Side-chain swaps in a nanobody against a Gemmiger DUF3846 protein

The target was a DUF3846 domain-containing protein from Gemmiger: MNQNGEIRVLYVQPGKYPEEIKIPNTLETFQKYVCGSIESVRLDRDAYIICNDEGKLLPLPPNRLYGPTDFFAGPFLICGDGGEDLISLTDSQITKYEKKYHSPLIFLELYPKPITLKCTLELYAKCRGEEHQHDTQENEHDER

The starting binder was a nanobody, numbered sequentially along its chain: EVQLVESGGGLVQAGGSLRLSCVASGITLSSRLLAWYRQPPGNERDWVATIFFGLTALADSVKGRFTVSRDNAKNTLYLQMNSLEPEDTATYYCWDQRSQIWGQGTLVTVSS

Computed backbone of the complex, before any changes:
Amino acid sequence: MNQNGEIRVLYVQPGKYPEEIKIPNTLETFQKYVCGSIESVRLDRDAYIICNDEGKLLPLPPNRLYGPTDFFAGPFLICGDGGEDLISLTDSQITKYEKKYHSPLIFLELYPKPITLKCTLELYAKCRGEEHQHDTQENEHDER
Amino acid sequence: EVQLVESGGGLVQAGGSLRLSCVASGITLSSRLLAWYRQPPGNERDWVATIFFGLTALADSVKGRFTVSRDNAKNTLYLQMNSLEPEDTATYYCWDQRSQIWGQGTLVTVSS
């Protein structure tokens, strides 16, 4: 537990590998990282996922699978279960959850159930055209 | 069926204290984002407090006077209101974000 009111968590973004970060344990910080209203989903007996409760409705980009038929949309955080509190992940939890969510996914189909491919950061960027999205001033001239 | 039932409202003198309760049925309150709102007579519903796990946030107008807490074993949300002022007079509602359900409300009247 960090004495500065920070907790050690995993940050999982669409198209990126999981990232161990230290963040203030506050409502505002969780809302910032998930890009909106927060909800919790139990990952296992020792951890929760904090994600956007409207992620599919906005929509945010699909991120990782949740069981065989569902998925998380948008960035999410993995936090330890302290009972009444969210707490830091242990080293073993970070290793386990980083492995579970390591590869970004390309979503070929979302419904009725997700169909995905594991990919590298480079392949994800090519498939999503993310390099072109960073060049907003040229959107009207790019007719391809 | 999801229900939230507030209680503990009443008439209290300025400077006094009240503790409101919100008992939930049909849902388990743990791990949910829960809130208190209040509606002063003739006005819109205002946010008062939020709780999510052990994290809380309070409206500026009530900071230092109100606290929000939860007893997961009793499936109950609380609002402790101290140093009450006449402008705290309102109907107080609890709210569950996931279900979007409101309670029926409990009236608090603070006399000068």
């Amino acid at each position: 537990m960090n004495q500065n009111g920070e907790i050690r968590v995993l940050y999982v973004q669409p198209g990126k590998y999981p990232e161990e970060i230290k963040i203030p344990n506050t409502l505002e910080t969780f809302q910032k990282y998930v890009c909106g209203s927060i909800e919790s989903v139990r990952l296992d007996r020792d951890a929760y996922i904090i994600c956007n409760d409207e992620g599919k409705l906005l929509p945010l980009p699909p991120n990782r699978l949740y069981g065989p038929t569902d998925f998380f949309a948008g960035p999410f955080l993995i936090c330890g279960d302290g009972g009444e509190d969210l707490i830091s992940l242990t080293d073993s939890q970070i290793t386990k959850y980083e492995k579970k969510y390591h590869s970004p996914l390309i979503f070929l189909e979302l419904y009725p159930k997700p169909i995905t491919l594991k990919c590298t950061l480079e392949l994800y960027a090519k498939c999503r055209g993310e390099e072109h999205q960073h060049d907003t001033q040229e959107n009207e001239h790019d007719e391809r | 069926e999801v229900q939230l039932v507030e209680s503990g409202g009443g008439l209290v003198q300025a400077g006094g204290s009240l503790r409101l309760s919100c008992v939930a049925s049909g849902i388990t309150l743990s791990s949910r984002l829960l809130a208190w709102y209040r509606q002063p007579p003739g006005n819109e519903r205002d946010w008062v407090a939020t709780i999510f796990f052990g994290l809380t946030a309070l409206a500026d107008s009530v900071k230092g006077r109100f606290t929000v807490s939860r007893d997961n074993a009793k499936n109950t949300l609380y609002l402790q209101m101290n140093s009450l002022e006449p402008e705290d007079t309102a109907t107080y509602y609890c709210w569950d974000q996931r279900s979007q359900i409101w309670g029926q409300g409990t009236l608090v009247t603070v006399s000068s």

The site on the target comprised helical residues L27 and F30, strand residues I38, E39, S40, Y48 and I50, and loops bearing N25, T26, D53 and the acidic stretch from D81 to L86. All structures and binding changes described here were computed from predicted interfaces, and none was measured. Each variant was compared with the baseline, the best design up to that point.

(1) F52L replaced a CDR2 phenylalanine that lay against target L27, I38, E39, S40 and I50. In summary, the swap was a large predicted setback. No reliable pose emerged, suggesting that leucine, though hydrophobic, could not stand in for the broad ring.

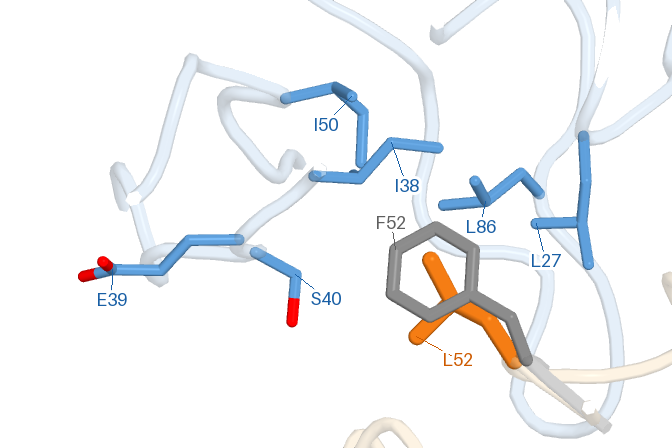
F52L beside target L27, I38, E39, S40 and I50, with the old side chain gray, the new one orange and target residues blue. The close-ups each come from a single predicted structure, whose polar contacts are dashed; some don't hold up in repeat predictions, and the text doesn't count them.

(2) Q97L changed a CDR3 glutamine that hydrogen-bonded to the backbone of target I38 and touched target D53. I'd call it a loser for predicted binding, by a wide margin. The variant could not be placed with confidence, possibly because leucine's side chain cannot form hydrogen bonds.

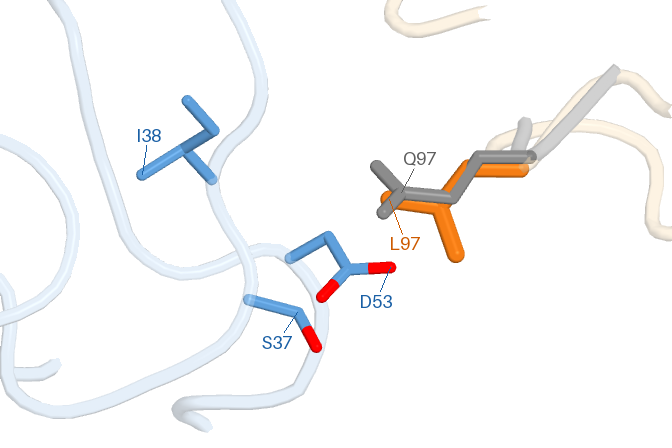
Q97L with target S37, I38 and D53.

(3) A57D added a charge in CDR2, where alanine only grazed target L27. The predicted grip tightened, and the variant became the baseline. Aspartate made the same marginal contact, so the contacts did not explain the gain.

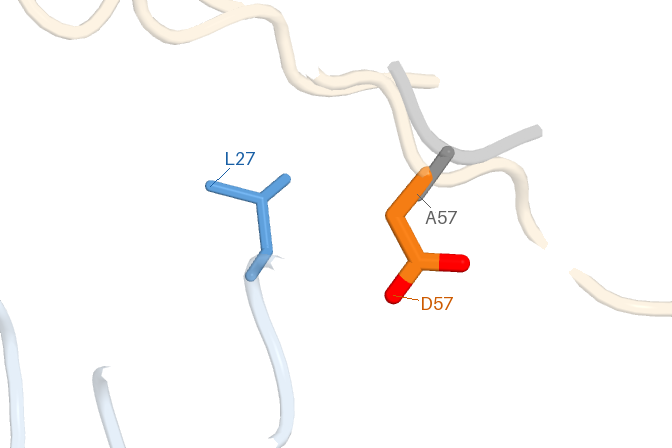
A57D with target L27.

(4) L55F enlarged a CDR2 leucine that rested on target N25, T26, L27 and F30. The computed result was a severe setback. Phenylalanine reached the same residues, but binder L33 lost target I38 and binder F52 lost target E39. The extra bulk probably nudged these binder residues out of place.

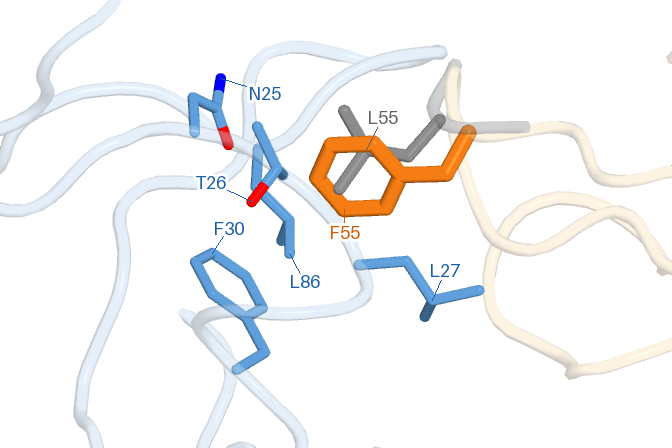
L55F with target N25, T26, L27 and F30.

(5) S30Y replaced a CDR1 serine that had no consistent contact with the target. I'd call it neutral for modelled binding, and it was not kept. Tyrosine lay against target Y48, G83 and E84 and hydrogen-bonded to D81 and the G83 backbone. Binder G54 gained a backbone hydrogen bond to target D85, while binder F53 lost target E84, so gains and costs may have cancelled.

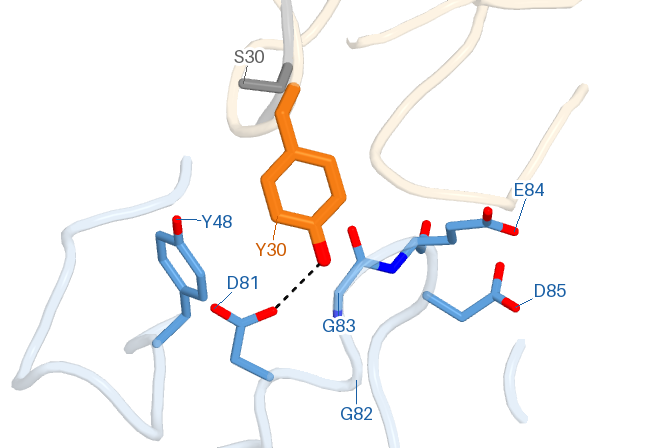
S30Y with target Y48 and the loop from D81 to D85.

(6) L33R put a positive charge in CDR1, where leucine touched target I38. The predicted grip neither tightened nor loosened, and leucine stayed. Arginine formed a salt bridge with target D53 and hydrogen bonds to target S37 and the I38 backbone. Binder Q97 lost its own bond to that backbone, suggesting that the new polar contacts largely substituted for existing interactions.

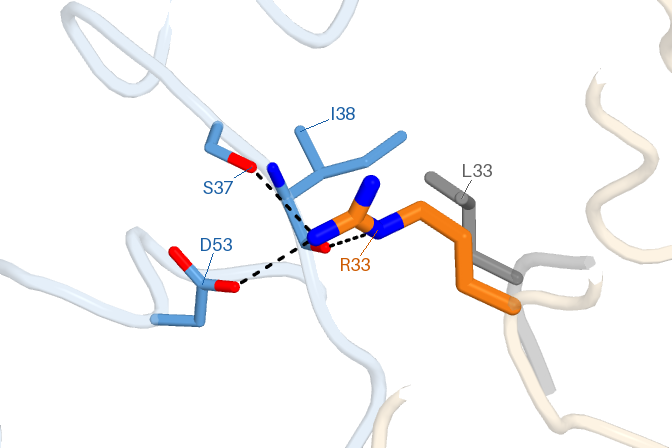
L33R with target S37, I38 and D53.

(7) L55A trimmed the CDR2 leucine that met target N25, T26, L27 and F30. In sum, it was a predicted improvement, and it joined A57D in the baseline. Alanine retained only target T26 and L27, but binder F52 now reached target F30, and the backbone of binder G54 bonded to target D85. A smaller side chain apparently let the loop settle closer.

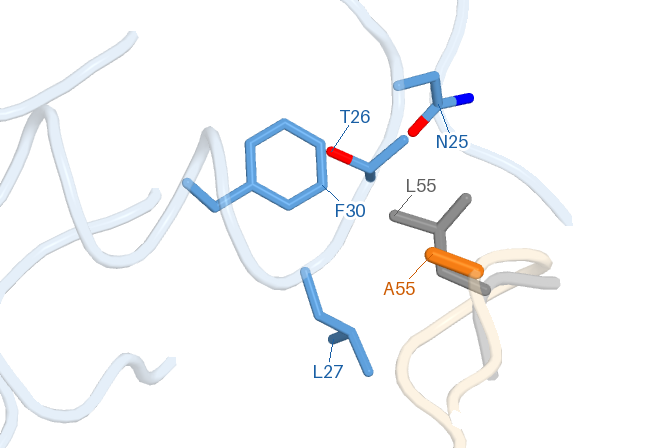
L55A with target N25, T26, L27 and F30.

(8) D57G removed the CDR2 aspartate side chain, which scarcely brushed target L27. I'd count it a loser for computed binding. Glycine was just as peripheral, leaving the cause unclear, though lost charge or added flexibility could have contributed.

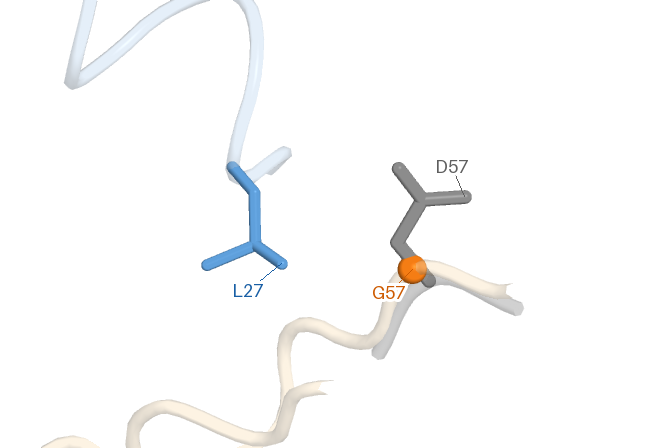
D57G with target L27.

(9) F52H altered the CDR2 ring that now contacted target L27, F30, I38, E39, S40 and I50. The modelled grip loosened sharply. Histidine kept only L27 and I38, and binder F53 lost target S40. A smaller, polar ring was presumably a poor match for this largely hydrophobic patch.

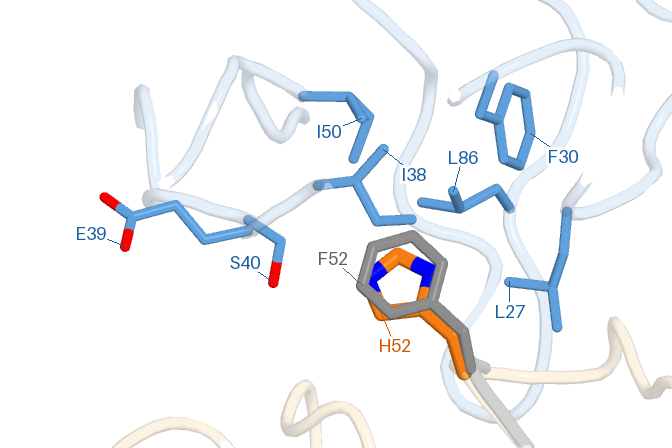
F52H with target L27, F30, I38, E39, S40 and I50.

(10) G54H added a side chain to a CDR2 glycine whose backbone hydrogen-bonded to target D85 and the backbone of target E84. The prediction amounted to a setback. Histidine touched both residues, kept the E84 bond and added another to that backbone, but the D85 bond disappeared. Its new contacts may not have repaid the cost of replacing glycine.

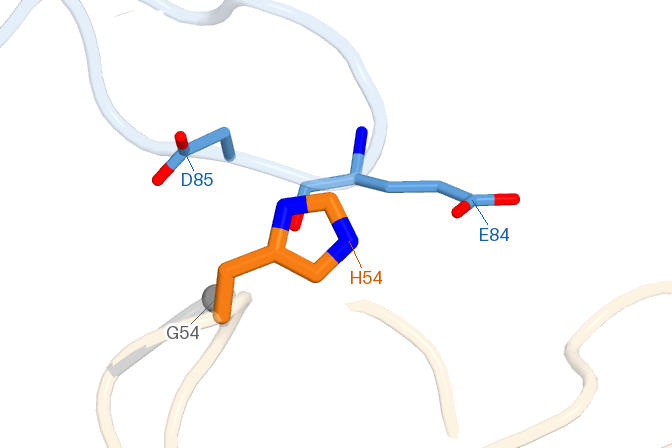
G54H with target E84 and D85.

(11) F52S put a small hydroxyl-bearing side chain in place of the CDR2 ring spanning the target's helix and strands. I'd call it a heavy loser for predicted binding. No dependable pose was found, consistent with the removal of a hydrophobic anchor.

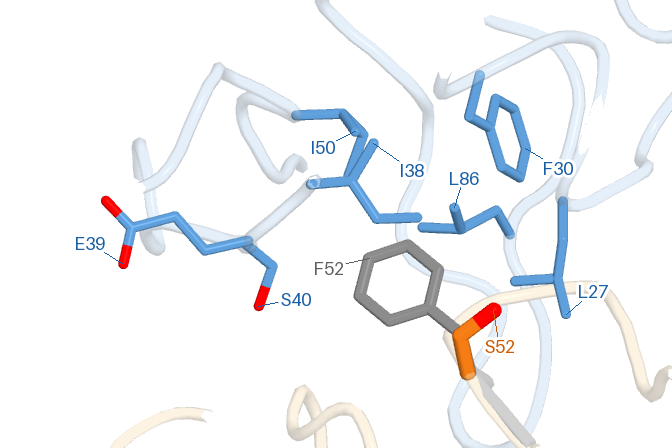
F52S laid onto the earlier design's pose, with target L27, F30, I38, E39, S40 and I50.

(12) A55I enlarged the CDR2 alanine that touched target T26 and L27. The computed grip loosened greatly. Isoleucine met target N25, T26 and F30 but not L27, while binder F52 lost target E39 and binder G54 lost its bond to target D85. As with phenylalanine, bulk here seemed to disturb the rest of the loop.

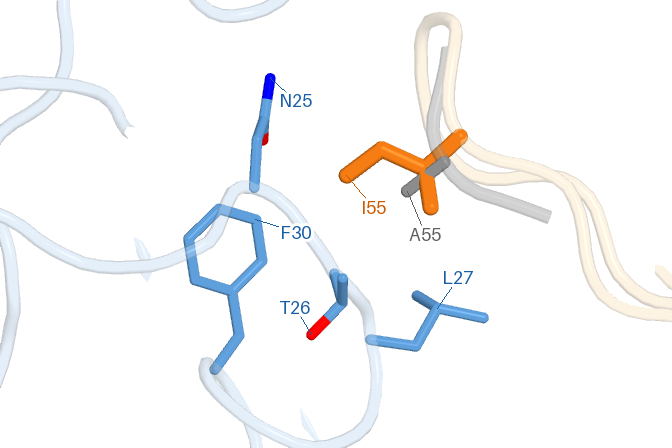
A55I with target N25, T26, L27 and F30.

(13) G54K placed lysine at the CDR2 glycine bonded to target E84 and D85. Overall, it was a neutral change in predicted binding, and glycine stayed. Lysine lay along both residues and formed a salt bridge with E84, but the backbone hydrogen bonds were gone. Charge pairing plausibly offset their loss.

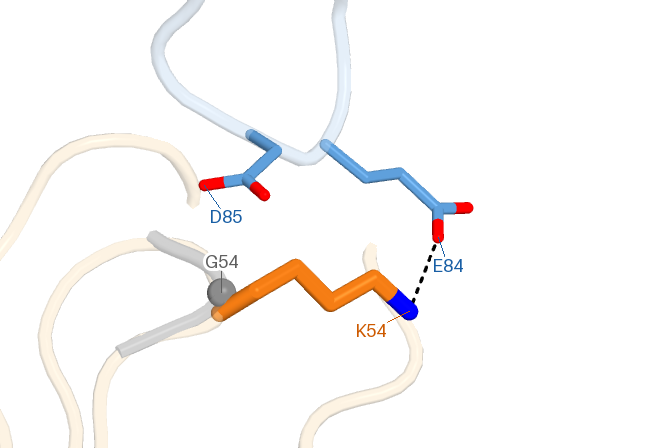
G54K with target E84 and D85.

(14) F52I exchanged the CDR2 ring, with its contacts to target L27, F30, I38, E39, S40 and I50, for a branched aliphatic group. I'd judge it a loser for modelled binding, and by a long way. Only the I38 contact survived, implying that the patch needed the ring's size and flat shape as well as its hydrophobicity.

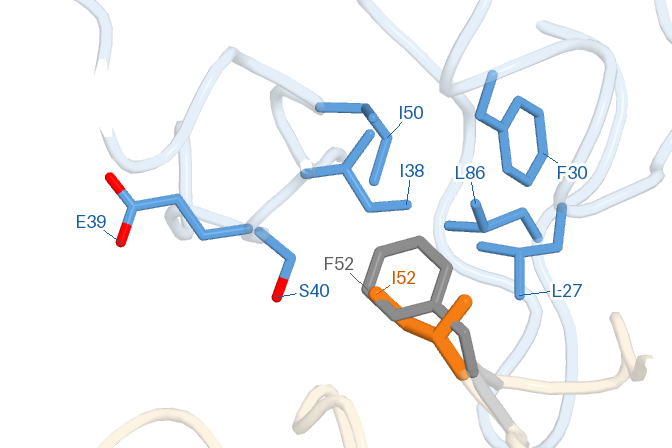
F52I with target L27, F30, I38, E39, S40 and I50.

(15) G54R introduced arginine at the CDR2 glycine whose backbone engaged target E84 and D85. The expected grip was about the same, and the baseline stood. Like lysine, arginine touched both residues and traded the backbone bonds for a salt bridge with E84. A full positive charge may explain why both fared better than histidine.

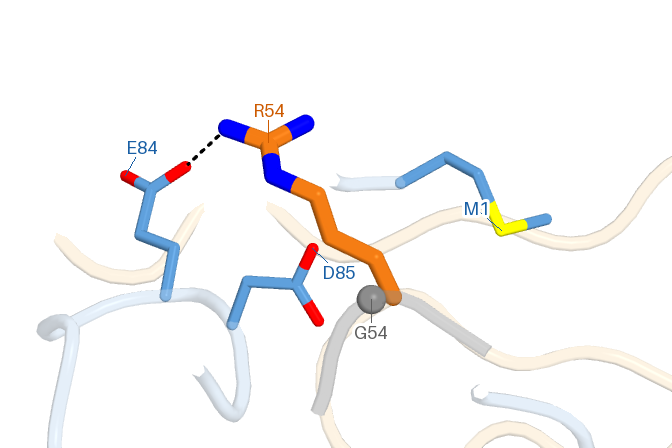
G54R with target M1, E84 and D85.

(16) D57Q substituted a longer, neutral amide for the CDR2 aspartate at the fringe of target L27. In summary, it was a major predicted setback. Glutamine also hardly met L27, and binder A55 lost its contact with that residue. An indirect effect on the loop was possible, but the contacts did not account for so large a drop.

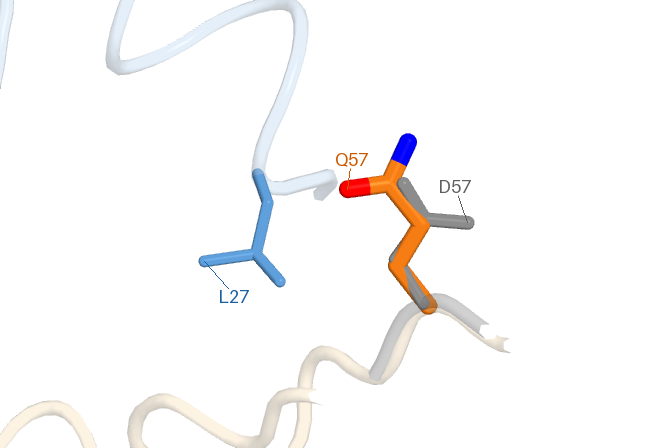
D57Q with target L27.

(17) S30Y again replaced the CDR1 serine that lacked a stable target contact, this time with A55 in the binder. I'd call it a winner for predicted binding, and it entered the baseline. Tyrosine made its earlier contacts with target Y48, D81, G83 and E84, plus a hydrogen bond to the D85 backbone. Binder F53 lost target D85, and binder G54 lost its backbone bond to target E84. Only L55A distinguished this variant from variant 5, so a resettled CDR2 may have let the tyrosine pay off.

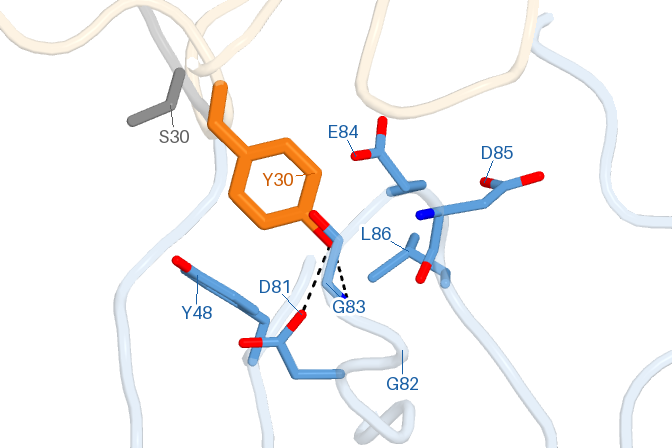
S30Y with target Y48 and the loop from D81 to L86.

The best design was S30Y+L55A+A57D, which had a confidently modelled interface and was predicted to bind far better than the starting nanobody: EVQLVESGGGLVQAGGSLRLSCVASGITLYSRLLAWYRQPPGNERDWVATIFFGATDLADSVKGRFTVSRDNAKNTLYLQMNSLEPEDTATYYCWDQRSQIWGQGTLVTVSS

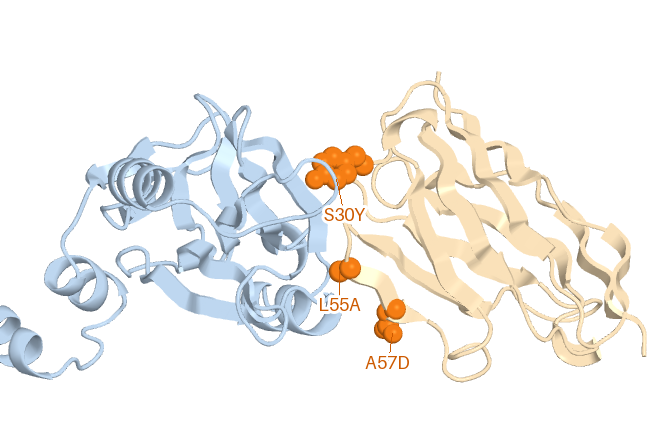
The final complex, with the target pale blue, the binder pale orange and the side chains of S30Y+L55A+A57D as orange spheres.

Against this target, the predictions favored an interface built around phenylalanine at binder position 52, covering target L27, F30, I38 and I50. Leucine, isoleucine, histidine and serine all fell far short there. They also favored glutamine over leucine at binder position 97, where it bonded to the target's I38 backbone. Binder S31, F53, N72 and R98 supplied further contacts but were never varied.

Around that core, the predictions preferred a small alanine at binder position 55, with phenylalanine and isoleucine especially to be avoided, and aspartate at 57, for reasons the contacts left open. With those in place, they favored tyrosine at 30, reaching target Y48 and the acidic loop. Glycine sufficed at binder position 54, where histidine was unfavorable. Positive charges at binder positions 33 and 54 brought no predicted gain, their salt bridges arriving at the expense of existing hydrogen bonds.